# Reading a nanobody interface on a cupin protein

A tryptophan, the second-to-last residue of its chain, offers a broad aromatic ring to an approaching binder. It belongs to our target, a cupin type-2 domain-containing protein, at a site that mixes hydrophobic strand residues with acidic loops.

Target sequence: MQPTLVPLKVEKDWGHEIWLANNEEENYCGKILCIEQGHSSSMHFHAEKHETFYILEGELRIEMIDTETTEKSWQHLHEGETFVIERFVPHQLSPAGESPVKFIEISTFHRDEDSFRVWR

Starting nanobody (VHH): QVQLAESGGGLVQPGGSLRLSCSASGGVLFLISMGWYRQAPGKQRELVASISMSEVPTTNYADSVKGRFTISRDNVEKRVYLEMNNLKPEDTAVYYCNAKKPLKDYWGQGTQVTVSS

Computed backbone of the complex, before any changes:
Amino acid sequence: MQPTLVPLKVEKDWGHEIWLANNEEENYCGKILCIEQGHSSSMHFHAEKHETFYILEGELRIEMIDTETTEKSWQHLHEGETFVIERFVPHQLSPAGESPVKFIEISTFHRDEDSFRVWR
Amino acid sequence: QVQLAESGGGLVQPGGSLRLSCSASGGVLFLISMGWYRQAPGKQRELVASISMSEVPTTNYADSVKGRFTISRDNVEKRVYLEMNNLKPEDTAVYYCNAKKPLKDYWGQGTQVTVSS
């Protein structure tokens, strides 16, 4: 019988992450992210990681950049909605409303060597 | 359009050292790697060293240069460097800076490195 596990909590300057799983061999990762009002993630992209967000609480703003034209676009997600981030798509996450946003990231295996920061 | 400018090539005796520099300009925000390739007369262009532009950089070296060459980067100035030590005549080639985006490679004009006794 396997023991229960305690997920890893990672503090960030914008909020925190709770790492539910990051399995290299089976190629899956699950996180809960919480971004505080007035804060945002970096603008970044991945070469290998493929991810989907699901909104638990609050509302998420996703700013994206077209790497060919440098044009920006955005998406606004509400509770219960999902959105796919394709590989090589730069994105920056923030609360869309007045409250913090909490959401699930479902993805393939995460490694920091696969994170490319465009800006803060 | 990414533009690459190399410098630092030249003539050196065996056992000597050279430092190559490459600066990138233009749409450099979305680069995934930069590096150096070389081509000797009558041979195919080959990778010498590469460094990823990710948050935690990774490097890759051709076996023939491991322990003698070191690649590094300056993310503020958008430059990469190749420190070449203990140079050998077989290192003689035109060295090309390379930068990669997901769908496209960019190349410099090349700089000649000649190692001759």

Numbering runs sequentially along each chain, without an antibody scheme. Every structure here, and every gain, loss or tie in binding, is computed rather than measured.

In the binder's CDR1 loop, L29 rests against target V118 and that tryptophan, W119. Binder F30 sits among target I65, T67, P90 and V118, while binder I32 meets target F45 and F116. CDR2 lies along the target stretch from D112 to R117, and P102 in CDR3 touches target F88. This nanobody is our first working design, meaning the best so far.

## 1. S54→I

Computed against the working design, S54→I is strongly negative for binding. This CDR2 serine hydrogen-bonds to the backbone of target E113 and nestles against E113 and F116. The variant has no reliable pose, so crowding by the larger isoleucine is only an inference.

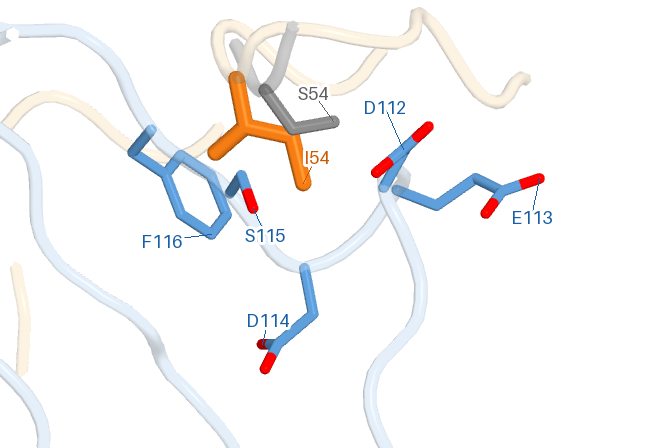
S54→I laid onto the earlier design's pose, with the old side chain gray, the new one orange, and target D112, E113, D114, S115 and F116 blue. These views use one predicted model apiece and draw its polar contacts as dashes; a bond that most other predictions lack is treated as absent in the text.

## 2. S54→A

Predicted binding strength for S54→A seems level with the working design. Alanine gives up the hydrogen bond but still touches target E113 and F116, suggesting that small size matters more than the hydroxyl. Serine stays.

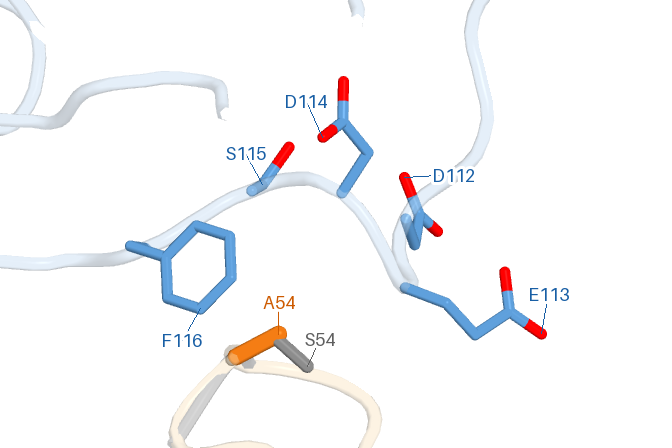
S54→A beside target residues D112 to F116.

## 3. L31→V and S54→T

Given L31→V and S54→T, we would expect greatly diminished binding. Binder L31 originally only grazes target F45 and F116, and the variant cannot be placed with confidence. Threonine's extra methyl may crowd the space beside target E113, but the two mutations cannot be separated.

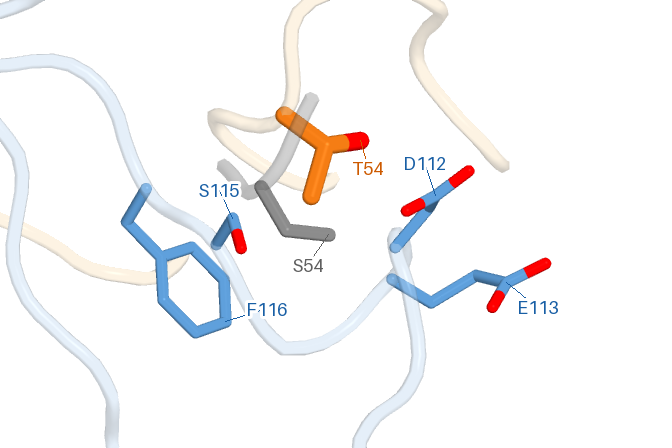
S54→T with target D112, E113, S115 and F116.

## 4. F30→D

With F30→D in place, the binder is predicted to hold the target far more loosely. No dependable pose emerges. Aspartate would bring a charge among target I65, P90 and V118, probably shedding water with little in return.

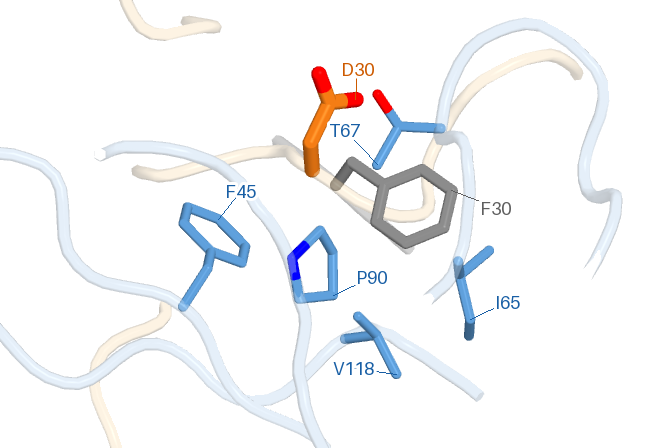
F30→D among target F45, I65, T67, P90 and V118.

## 5. F30→M and I32→M

With F30→M and I32→M, affinity is estimated to be lower than the working design's. Binder M30 trades target I65 for F45, and binder M32 adds target F88. The pose shifts, bringing more residues onto target W119 and parting binder T58 from target E113. Flexible chains may fit less snugly, though neither mutation is isolated.

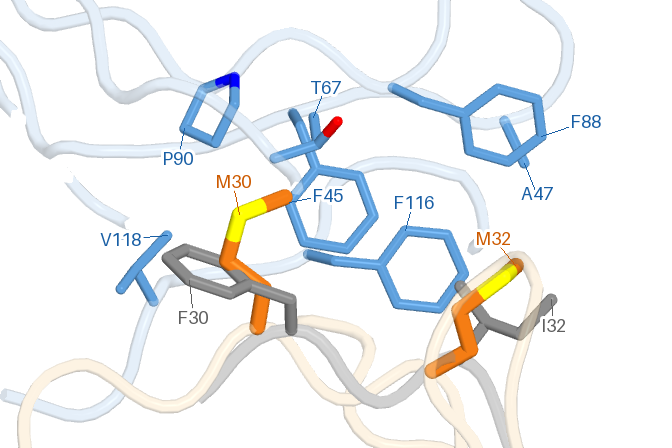
F30→M and I32→M near target F45, T67, F88, P90, F116 and V118.

## 6. F30→V and S54→G

The computed effect of F30→V with S54→G is strongly negative for binding. Valine reaches only target F45 and P90, while glycine loses the hydrogen bond to target E113 and merely brushes S115 and F116. The binder shifts and gains contacts with target W119, apparently too little to offset trimming both loops.

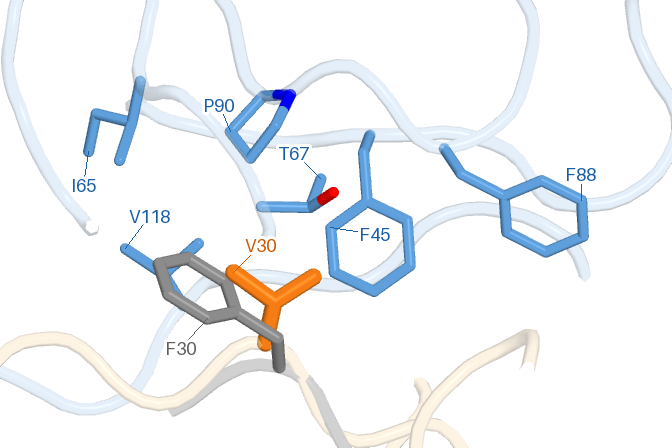
F30→V with target F45, I65, T67, F88, P90 and V118.

## 7. F30→L

Modelled binding strength for F30→L seems lower than for the working design. Leucine keeps target P90 and V118 but loses I65 and T67, and contacts again gather on W119. Hydrophobic character alone appears insufficient without the ring's reach and shape.

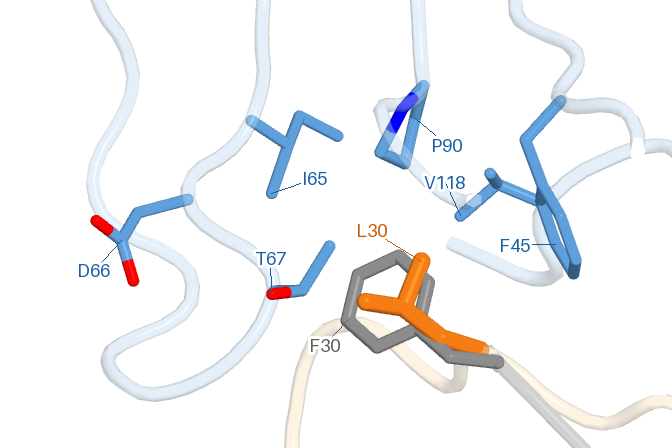
F30→L near target F45, I65, T67, P90 and V118.

## 8. S54→N

Given S54→N, binding is expected to fall sharply. Asparagine can form hydrogen bonds, but no trustworthy pose shows whether it keeps the one to target E113. The result fits the idea that this position has little spare room.

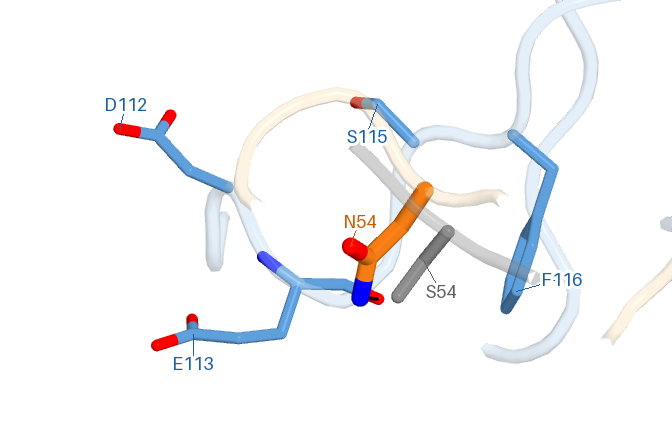
S54→N beside target D112, E113, S115 and F116.

## 9. L29→M and M53→F

Once L29→M and M53→F are made, the binder is predicted to bind more tightly. M29 keeps leucine's partners, target V118 and W119, and F53 in CDR2 only skims target F116, as methionine does.

The new contacts lie elsewhere: binder F30 reaches target F45, binder I32 reaches target F88, and binder L103 meets target E68. The loops may settle better, though neither mutation can take sole credit. Both enter the working design.

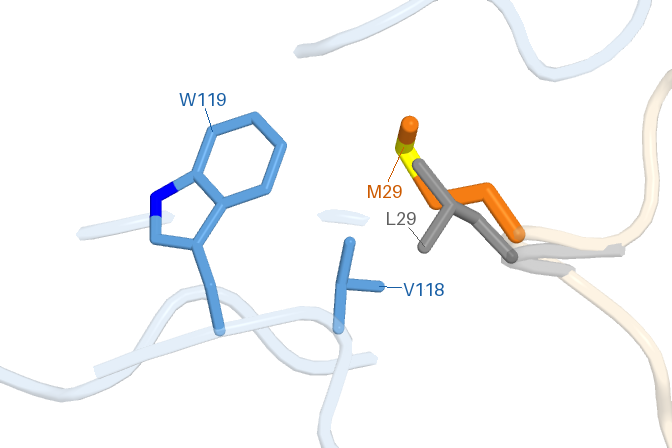
L29→M against target V118 and W119.

## 10. F30→V and T58→K

For F30→V with T58→K, estimated affinity is far below the working design's. Valine retains only target T67. Lysine might seem a natural partner for target E113, which threonine touches, yet it finds no stable contact. Binder S54 also loses its hydrogen bond. Either mutation could contribute to the drop.

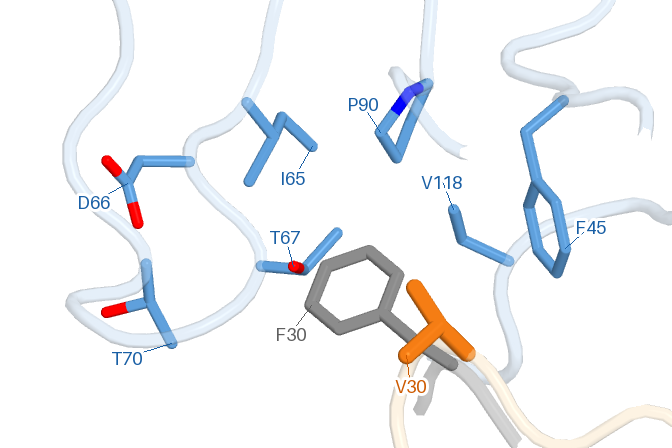
F30→V near target F45, I65, T67, T70, P90 and V118.

## 11. V56→I

Computed against the working design, V56→I is about flat for binding. Both side chains lie against target D112 and E113, so the extra carbon in CDR2 seems tolerated but unrewarded. Valine stays.

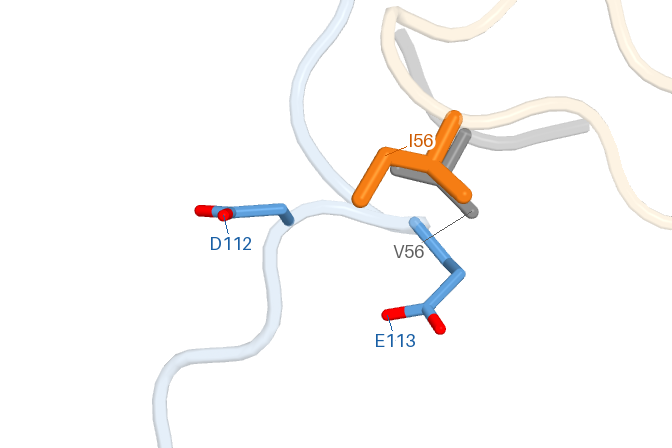
V56→I beside target D112 and E113.

## 12. E55→S

Predicted binding for E55→S looks weaker than for the working design. This CDR2 glutamate leans on target S115 and R117 and forms a salt bridge with the arginine. Serine preserves the backbone-to-backbone hydrogen bond with target S115 and adds another to that backbone, which apparently cannot replace the lost packing and charge pair.

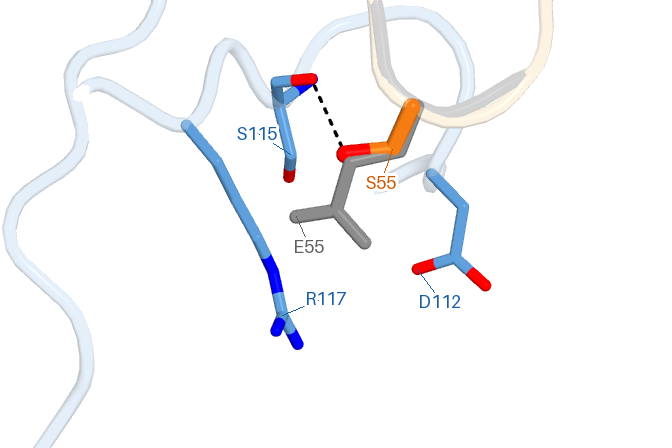
E55→S with target D112, S115 and R117.

## 13. K101→T

Given K101→T, we would expect essentially unaltered binding. The CDR3 lysine hardly reaches target T67, and threonine has no lasting partner, so there seems little to lose. Binder K78 gains a contact with target W119 to no evident benefit. The mutation is not kept.

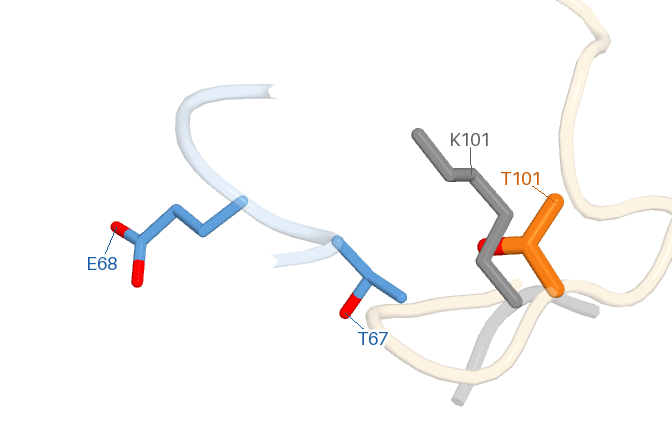
K101→T near target T67 and E68.

## 14. V56→E

Carrying V56→E, the binder is predicted to bind much more loosely. Glutamate still touches target D112 and E113, while binder L103 loses target E68. Repulsion between neighbouring acids is the likely cost, a reminder that a contact need not be favourable.

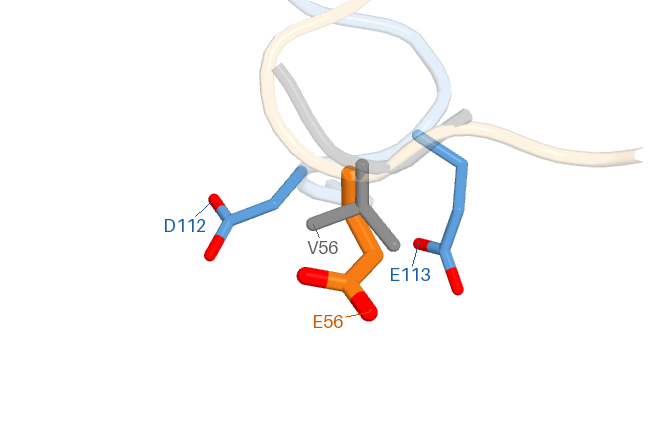
V56→E next to target D112 and E113.

## 15. V56→G

The V56→G variant's affinity is estimated to be far lower than the working design's. Glycine gains a backbone hydrogen bond with target D112, which binder E55 now touches too. However, valine's packing against target D112 and E113 disappears, and the loop may become floppier.

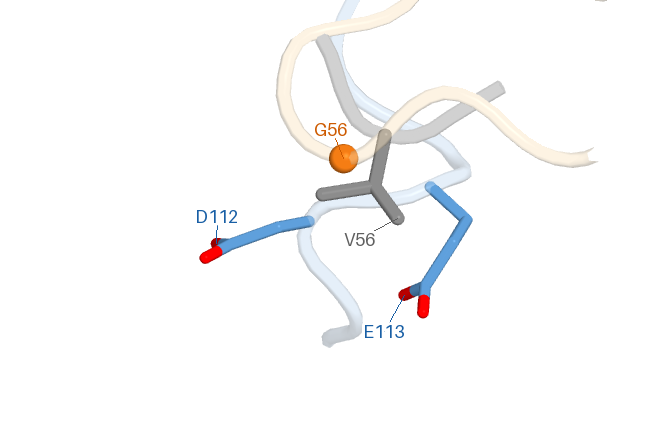
V56→G with target D112 and E113.

## 16. V56→A and L103→G

Computed together, V56→A and L103→G are negative for binding. Alanine keeps both of valine's partners and adds a backbone hydrogen bond with target D112. Glycine in CDR3 lets go of target E68, and binder I32 loses target F88. Reduced packing is a plausible cause, but we cannot assign it to one mutation.

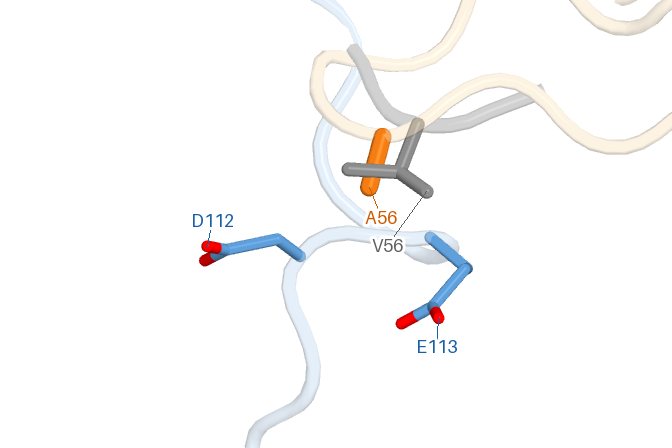
V56→A beside target D112 and E113.

## 17. F30→W

Modelled binding strength for F30→W seems lower than for the working design. Tryptophan keeps all of phenylalanine's partners and adds target M43 and R117, so its own contacts do not explain the loss. Its bulk may disturb CDR1, where M29 exchanges packing on target W119 for a backbone hydrogen bond.

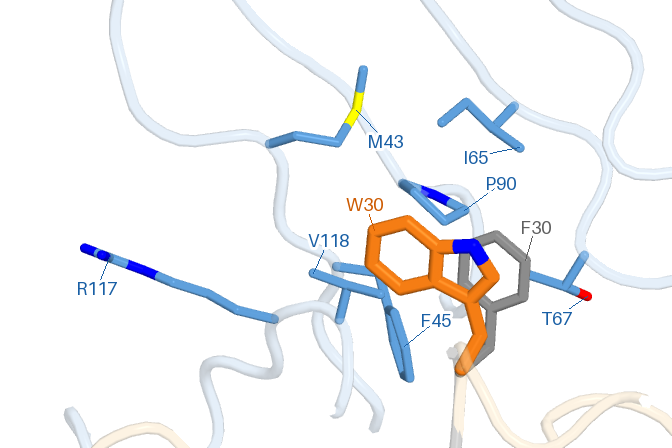
F30→W among target M43, F45, I65, T67, P90, R117 and V118.

## 18. K101→R

Given K101→R, binding is expected to improve. Where lysine only grazes target T67, arginine hydrogen-bonds to its backbone and forms a salt bridge with target E68. The charge is unchanged, so the gain probably comes from arginine's longer reach and forked hydrogen-bonding tip. The mutation joins the working design.

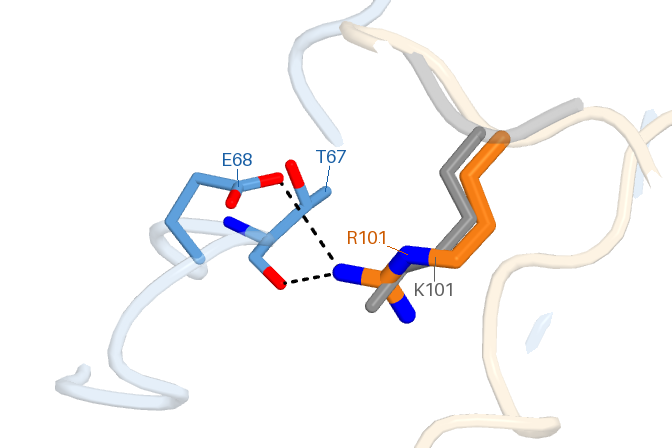
K101→R with target T67 and E68.

## The resulting design

The best design overall carries L29→M, M53→F and K101→R. It is predicted to bind better than the starting nanobody, and its interface is modelled with confidence.

Final sequence: QVQLAESGGGLVQPGGSLRLSCSASGGVMFLISMGWYRQAPGKQRELVASISFSEVPTTNYADSVKGRFTISRDNVEKRVYLEMNNLKPEDTAVYYCNAKRPLKDYWGQGTQVTVSS

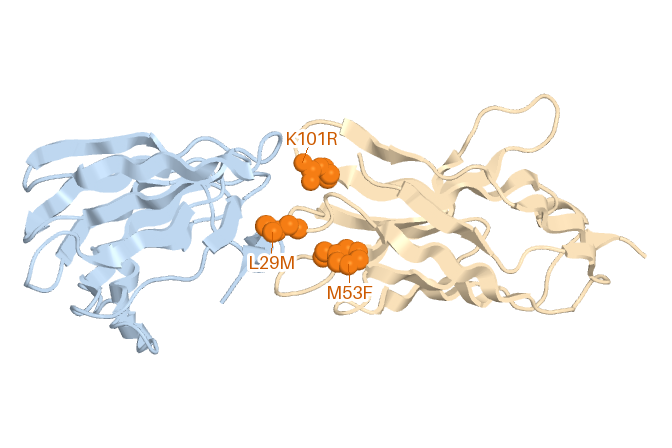
The whole final complex, with the target pale blue, the binder pale orange and side chains that differ from the start as orange spheres.

## What this target wants from a binder

In CDR1, the predictions favor phenylalanine at position 30, set among target F45, I65, T67, P90 and V118. Every variant replacing it fares worse, whether the substitute is smaller, larger or charged. Hydrophobic binder residues 29 and 32 flank it, with M29 supported only in combination with F53.

In CDR2, they favor a small serine or alanine at 54, glutamate at 55 to pair with target R117, and valine or isoleucine at 56 against target D112 and E113. In CDR3, they favor arginine at 101 to reach target T67 and E68, with binder P102 and L103 packing alongside.

The changes they disfavor are added bulk at binder position 54, loss of the acid at 55, and glutamate or glycine at 56. Extra contacts with target W119 are not worth chasing for their own sake, since they repeatedly appear without any predicted gain in binding.